The target is a Flavobacterium protein annotated as containing an auto-transporter adhesin head GIN domain, and the sequence used here may be only part of the full protein. Its site combines hydrophobic side chains on β-strands with neighbouring loops that offer lysines and exposed backbone groups.

Target sequence: MKVLFILFSLFMFTGIHSQTNEPAFFLDGNFVHKNALANFDVNEIKDINVIKDTITIETVNYTGRIMITSKNPKDVNLMSLNDIKNKFTKSKSKKFLFILNGVVILKDVGTYKIDEKYIFKADVINSDSIENLKDTDLDIISILTKNKENTEPKMLIRGSNISDSLKPE

The starting design is an 84-residue helical minibinder: SLLEEVEKELEKLVEEYEKEVAEGAENLSPEEYRKKAKKVLERLMAKAPKLLDKISGGVYTLNELAGLIRVLLEFADLEEEVNQ

Co-folded model of the target and the binder:
């Protein structure tokens, strides 16, 4: 139970205060964070329906809903970040932090749902390997998806193409 | 940097917690003290999401975020303490 304490506390505080100017995103009827959809294959989208009515989800007001229907919803198995940690890693720490495709997730962690078939790998990074995080007893759960530019050839290298997941789009 | 500004703002919230909880604490029973500390912490931690929104669109290394992560861990430790 203490393993989820820090994660739960951060989630609760991110959900308490918020009025947002953004729509809520749904994939096959499941509320998801828009950044988690960036890893979803666009070619697997059947339909997008936009509903402009405001909606409140877990104390957050959204300006509308974007309803995404996949081509094969029975083939979609959405996993939370915590589910991914529990299934694919052996983290023992009571304190943990998620990294998705090189980006640290600081808020709205519970809204990140990833289809299992797009998970490339999940690793535990020891906080002792991070200069300023030594002594924190923090497990860092690094999750990589399969969506990294597999569909686009790279024609030019400008000295900035070391890791696709570490740079802004 | 914006990251350093957000980190310092969060550090100020921790300092404010410590100051506010200590105010008048000698007049409180242990139970009254813990209830006050919990209420103060909840109010101050509620300010953190808006601060984090300022940097949520950026891409940072773990080394760049380490200071911020330490402050967030400080809040988590305080929350554990007040709820024991």

All structures and binding effects described here are computational predictions, not experimental measurements.

In the starting model, the binder's third helix lays Leu62, Leu65, Ala66, Ile69 and Leu73 across a patch that includes target Leu97, Ile99, Val104, Leu133 and Thr136. Its second helix meets the loop carrying target Leu106 and Lys107. Binder Asp53 and Asp77 form salt bridges with target Lys107 and Lys95, respectively. Each round mutates the template, the best design so far, and mutations carry forward only when the variant improves on it.

Round 1 makes L72V in helix 3, where binder Leu72 grazes target Leu106. Next to the template, the variant is predicted to bind worse. It cannot be placed reliably on the target, so the cause is uncertain, although valine has less reach than leucine and is less suited to a helix.

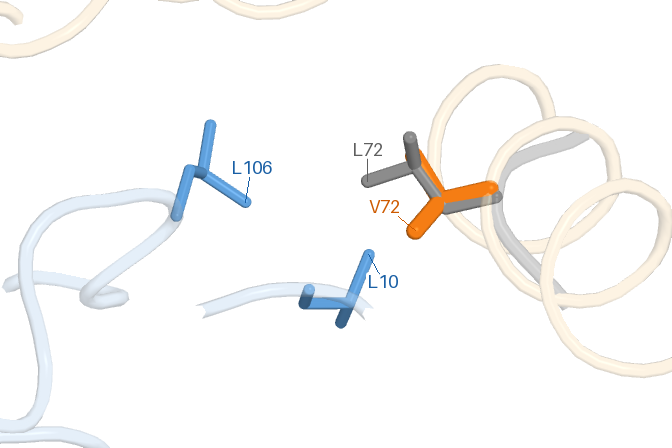
L72V is overlaid on the template's pose near target Leu10 and Leu106, with the old side chain gray, the new one orange and target residues blue. In every panel, a dashed line is a polar contact in that particular model; the text follows the consensus of the predictions, so the two can differ.

Round 2 combines D53Q and N63F. Binder Asp53 pairs with target Lys107, while Asn63 in helix 3 brushes target Ile130, Glu131 and Asn132. Introducing both mutations lowers the predicted affinity. No dependable binding geometry emerges. Neutral glutamine cannot preserve the salt bridge, but the bulky phenylalanine could also be responsible.

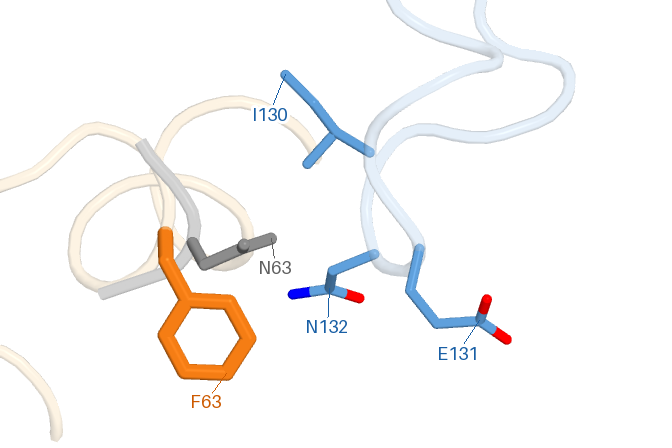
N63F is shown with target Ile130, Glu131 and Asn132.

Round 3 makes A22G in helix 1 and E42D in helix 2, at positions with no lasting target contact. The variant is expected to bind about as well as the template, which is retained. The binder shifts on the target, but neither new residue engages it, which probably explains the tolerance.

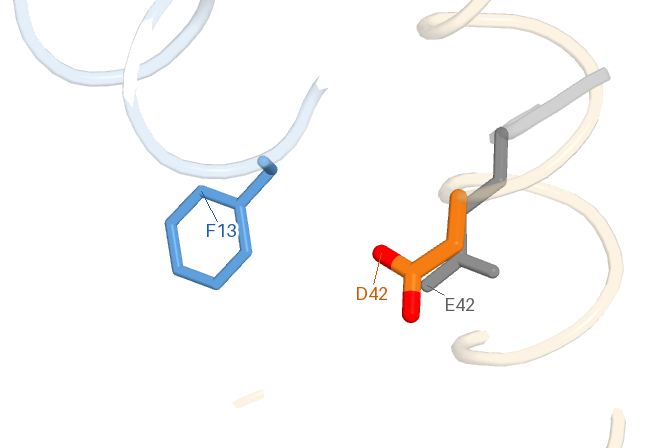
E42D is shown with target Phe13.

Round 4 pairs P49Y with R70Y. Binder Pro49 in helix 2 rests against target Thr14, and Arg70 in helix 3 hydrogen-bonds to the backbone of target Asn132 and Lys134. In the prediction, variant and template bind about equally well. The binder moves, placing Tyr49 against target Lys107, which loses its packing with binder Asp53. Tyr70 lies against target Leu133 and Thr136 and bonds to the Lys134 backbone. Gains and losses may cancel.

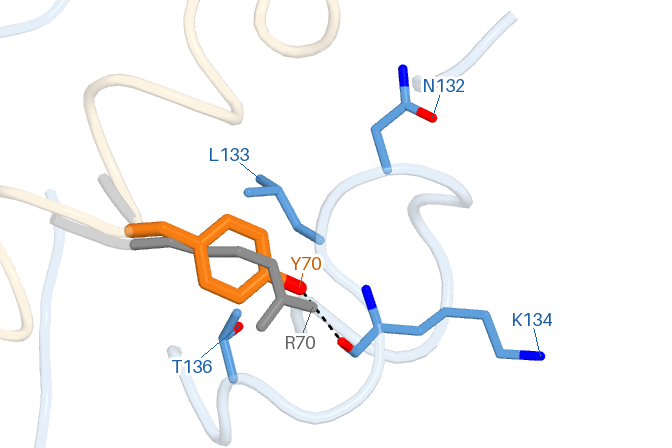
R70Y is shown with target Asn132, Leu133, Lys134 and Thr136.

Round 5 tests L62I in helix 3, where binder Leu62 nestles among target Ile99, Ile130 and Ile140. The mutation leaves the computed affinity about the same. Isoleucine meets the same partners, and binder Met45 gains contact with target Leu10. The patch appears to accept either aliphatic side chain of this size.

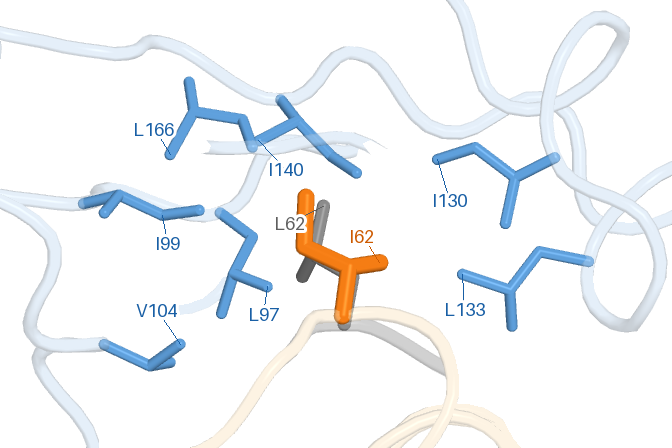
L62I is shown among target residues including Ile99, Ile130 and Ile140.

Round 6 makes R70K, replacing the binder arginine that bonds to the backbone of target Asn132 and Lys134. The variant is expected to bind about as tightly as the template. Its placement is unreliable, however, so although lysine can also donate hydrogen bonds, there is no assurance that it does so here.

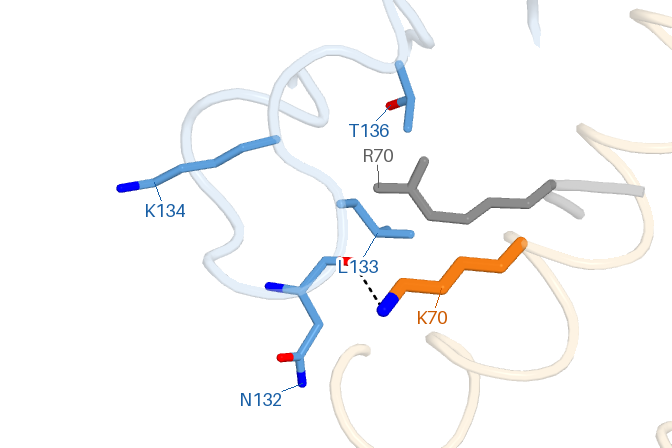
R70K is shown beside target Asn132, Leu133, Lys134 and Thr136.

Round 7 introduces S56Q in the loop between helices 2 and 3, where binder Ser56 has no consistent target partner. Next to the template, the variant is predicted to bind better. The binder repositions, and Gln56 hydrogen-bonds to the backbone of target Val104, Leu106 and Lys107. The longer side chain probably lets its amide, both a donor and an acceptor, reach groups that serine cannot. This variant becomes the template.

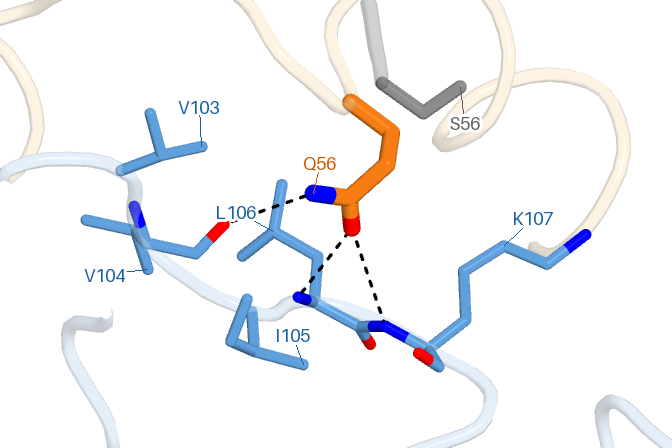
S56Q is shown with the target loop from Val103 to Lys107.

Round 8 combines D53Q and L62F, altering the binder's salt bridge to target Lys107 and its contact with target Ile99, Ile130 and Ile140. Together they sharply lower the predicted affinity. The model yields no trustworthy arrangement of the complex. Loss of charge pairing and crowding by the aromatic ring are both plausible causes.

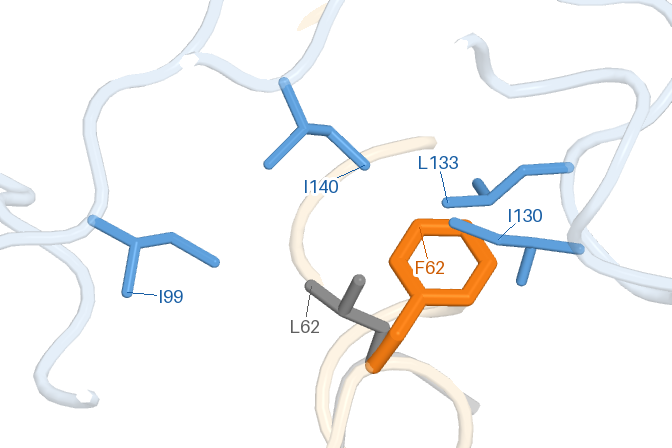
L62F is overlaid on the template's pose with target Ile99, Ile130, Leu133 and Ile140.

Round 9 makes P49Q and N63M. In the current template, binder Pro49 skims target Phe13 and Lys107, and binder Asn63 skims target residues 130 to 132. The variant is expected to bind far less tightly than the template. It has no well-defined position on the target, and the faint original contacts do not explain so large a loss.

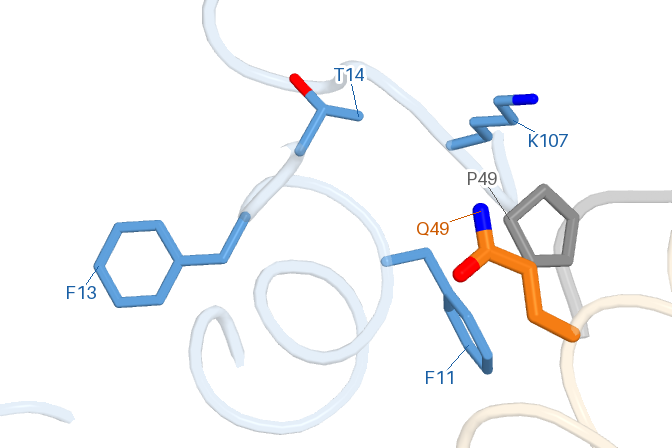
P49Q is shown with target Phe11, Phe13, Thr14 and Lys107.

Round 10 pairs E11K with P49N. Binder Glu11 in helix 1 has no stable target contact, while Pro49 lightly meets target Phe13 and Lys107. Compared with the template, the variant is predicted to bind far better. Binder Asn49 rests against target Phe11 and makes a backbone hydrogen bond to target Lys107, while binder Lys11 stays unengaged. Replacing proline frees a backbone NH and relaxes the local geometry, which may favor this fit, though a contribution from the charge reversal cannot be excluded. Both mutations enter the template.

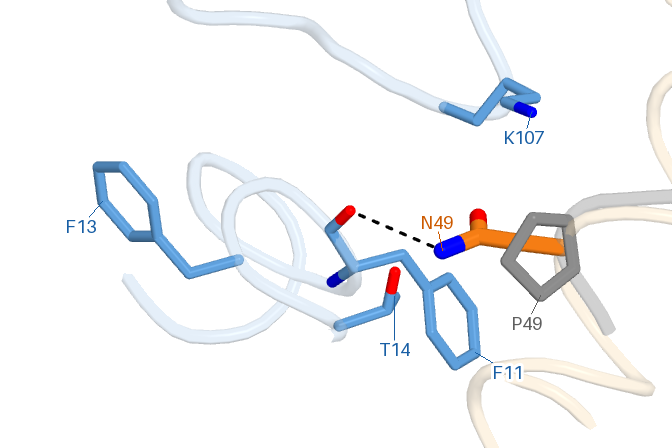
P49N is shown with target Phe11, Phe13, Thr14 and Lys107.

Round 11 tests N49Y with A66N. Binder Asn49 engages target Phe11 and Lys107, and Ala66 in helix 3 sits against target Asn132 and Leu133. Introducing the pair greatly lowers the computed affinity. Tyr49 touches Lys107 without the hydrogen bond, and Asn66 retains only Asn132. Binder Leu52 and Gln56 also lose their packing against target Lys107 and Ile105, respectively. The fit seems to suffer along both helices.

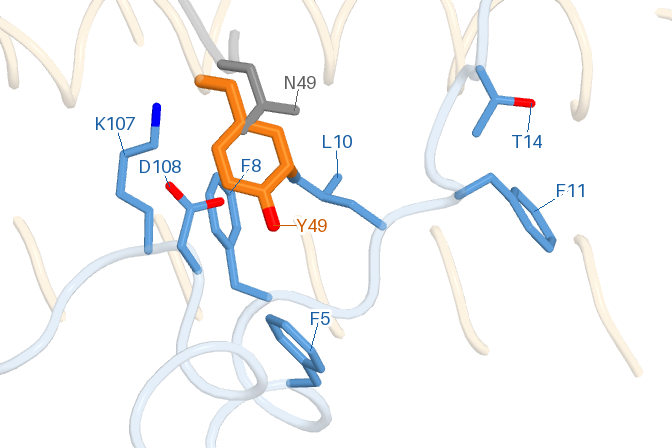
N49Y is shown with target residues including Phe11, Thr14, Lys107 and Asp108.

Round 12 again replaces Asn49, the partner of target Phe11 and Lys107, combining N49Y with E81P. Binder Glu81, near the end of helix 3, makes no persistent target contact. The variant is expected to bind less tightly than the template. Tyr49 again loses Phe11 and the hydrogen bond, while Pro81 remains off the interface but may fray the helix. The milder loss suggests that A66N adds to the damage in round 11.

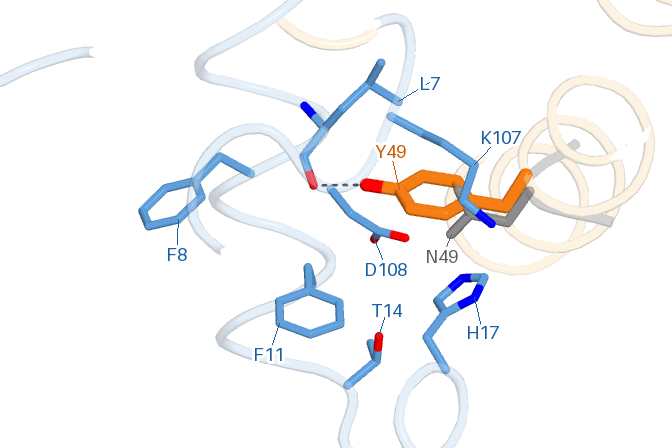
N49Y is shown with target residues including Phe8, Phe11, His17 and Lys107.

Round 13 makes L52M alone. Binder Leu52 in helix 2 fits against target Phe11, Leu106 and Lys107. Next to the template, the variant is predicted to bind far worse. Met52 keeps only Leu106. Binder Asn49 loses its bond to target Lys107, Ile55 its contact with Leu106, and Gln56 its bond to Val104. New contacts from binder Met45 to target Phe13 and from Leu65 to Leu106 do not compensate. Leucine's branched shape probably seats this whole region in a way that flexible methionine cannot.

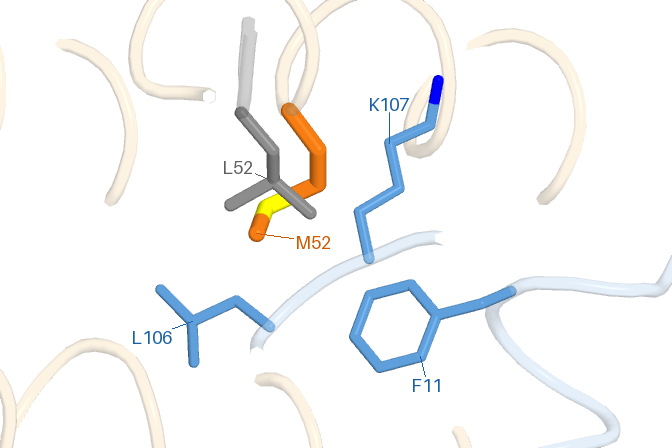
L52M is shown with target Phe11, Leu106 and Lys107.

Round 14 introduces A48F and N49F in helix 2. Binder Ala48 grazes target Phe11, and Asn49 engages both Phe11 and Lys107. The mutations markedly lower the modelled affinity. Phe48 finds no stable partner, and Phe49 only brushes Lys107. Binder Gln56 and Leu68 also part from target Ile105 and Leu106, respectively. Adjacent aromatic rings may be too bulky to fit here.

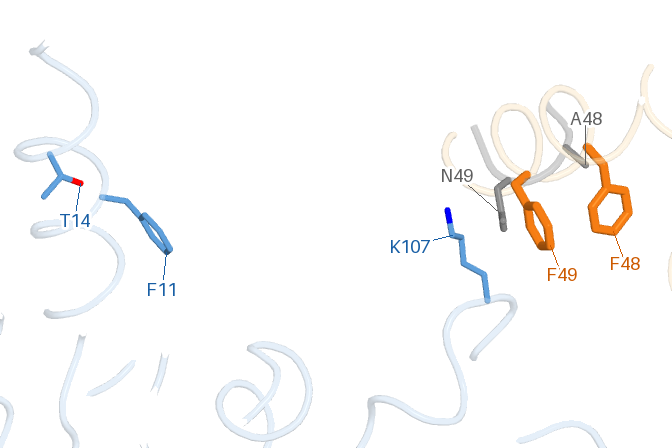
A48F and N49F are shown with target Phe11, Thr14 and Lys107.

Round 15 combines L52M with G57M. Binder Leu52 contacts target Phe11, Leu106 and Lys107, while Gly57 in the binder's loop just reaches target Val103. The variant is expected to bind much less tightly than the template. Met52 scarcely meets Leu106, and Met57 has no steady partner. Binder Asn49, Asp53 and Ile55 all lose interactions with target Leu106 or Lys107, although binder Leu72 picks up target Leu7. The resemblance to round 13 suggests that L52M could be enough to cause the loss.

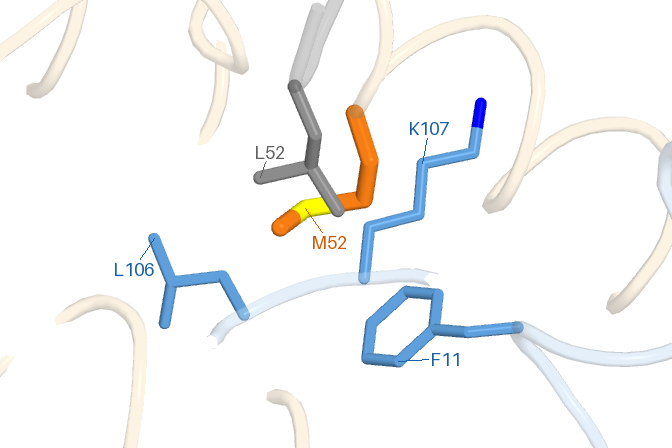
L52M is shown beside target Phe11, Leu106 and Lys107.

Round 16 makes L62P and N63Q. Binder Leu62 lies among target Ile99, Ile130 and Ile140, and Asn63 lightly touches target Ile130 and Asn132. Relative to the template, predicted binding is far worse. Pro62 keeps only Ile140, and Gln63 grazes Ile130. The binder shifts, and its Asn49, Leu52 and Gln56 each give up an interaction with the target loop around Leu106. Proline probably both removes hydrophobic bulk and alters the start of helix 3, though its effect is not isolated.

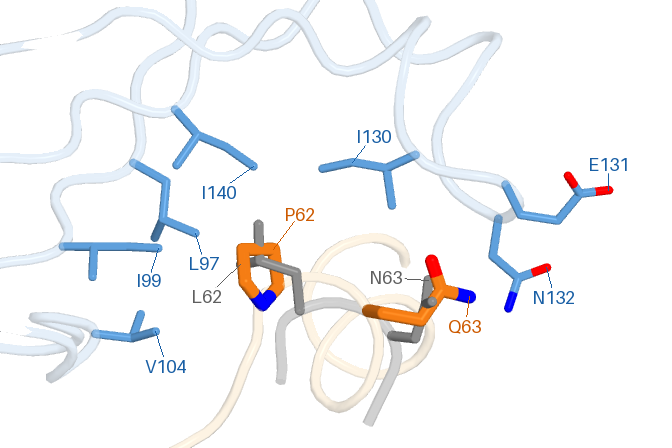
L62P and N63Q are shown with target residues including Ile99, Ile130, Asn132 and Ile140.

Round 17 tests E79D in helix 3, where binder Glu79 brushes target Ile6 and Leu10. The mutation roughly preserves the predicted affinity, so the template stays. Asp79 still grazes Leu10, and shortening such a peripheral side chain while keeping its charge seems to matter little.

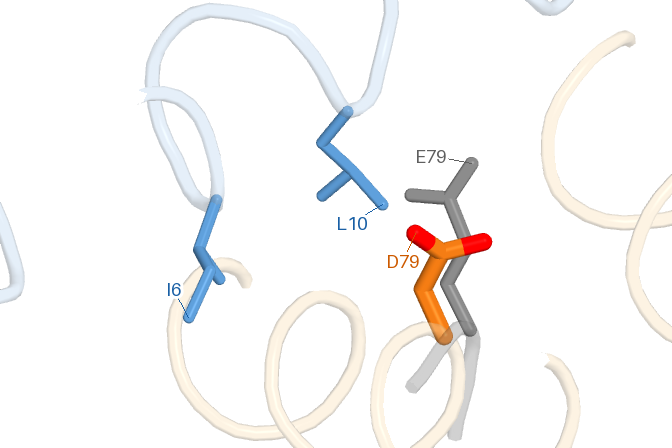
E79D is shown with target Ile6 and Leu10.

Round 18 pairs E42K with L68K. Binder Glu42 has no lasting target contact, while Leu68 in helix 3 leans on target Leu106. The variant is expected to bind more tightly than the template, and replaces it. Neither lysine holds a steady contact, but the binder shifts and its Asn49 now also presses against target Lys107. The reseating or the more positive charge may help; direct contacts do not show which mutation is responsible.

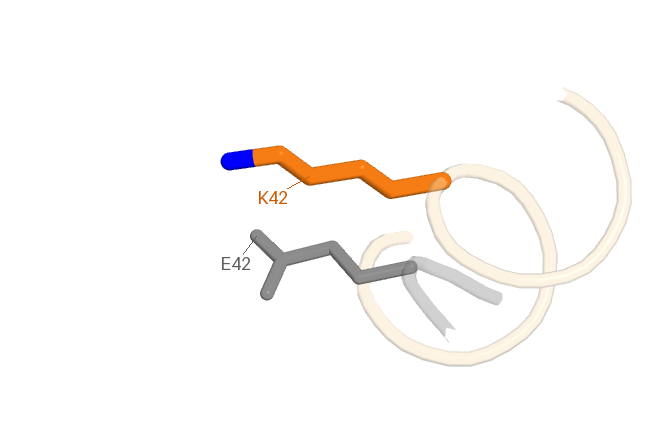
E42K is shown with no target residue close enough to be drawn.

The best design of the series carries E11K, E42K, P49N, S56Q and L68K. It is predicted to bind far better than the starting design, and its interface is modelled with confidence.

Final sequence: SLLEEVEKELKKLVEEYEKEVAEGAENLSPEEYRKKAKKVLKRLMAKANKLLDKIQGGVYTLNELAGKIRVLLEFADLEEEVNQ

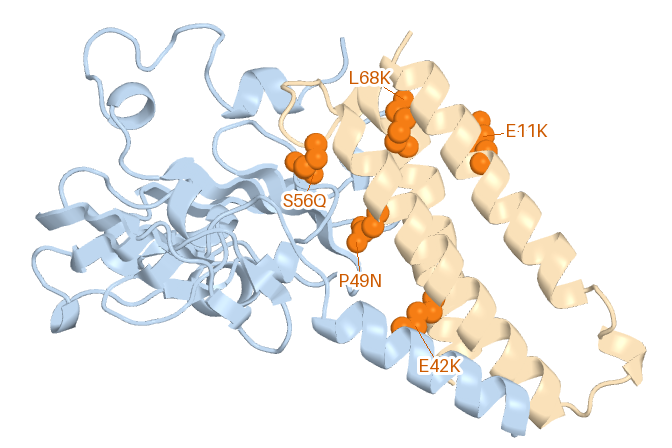
The final complex is shown with the target pale blue, the binder pale orange and the side chains that differ from the start as orange spheres.

The predictions favor a binder that grips the target loop from Val104 to Lys107 with both hydrogen bonds and closely fitted aliphatic groups. On the binder, this means asparagine at 49, leucine at 52, isoleucine at 55 and glutamine at 56, with Asp53 pairing with target Lys107. Single mutations give the clearest support for Leu52 and Gln56.

Along helix 3, the favored design places leucine or isoleucine at 62 against target Ile99, Ile130 and Ile140, and keeps a small alanine at 66. Binder Leu65, Ile69, Leu72 and Leu73 extend the nonpolar face, Asn63 and Arg70 hydrogen-bond to target Asn132, and Asp77 pairs with target Lys95. Position 70 appears to tolerate other hydrogen-bond donors, and lysines are accommodated at 11, 42 and 68.

The predictions argue against methionine at binder position 52 and valine at 72, conservative as both changes look. With less certainty, because the mutations come in pairs, they also disfavor replacing Asn49 with an aromatic residue, neutralizing Asp53, putting phenylalanine or proline at 62, and enlarging Asn63 or Ala66.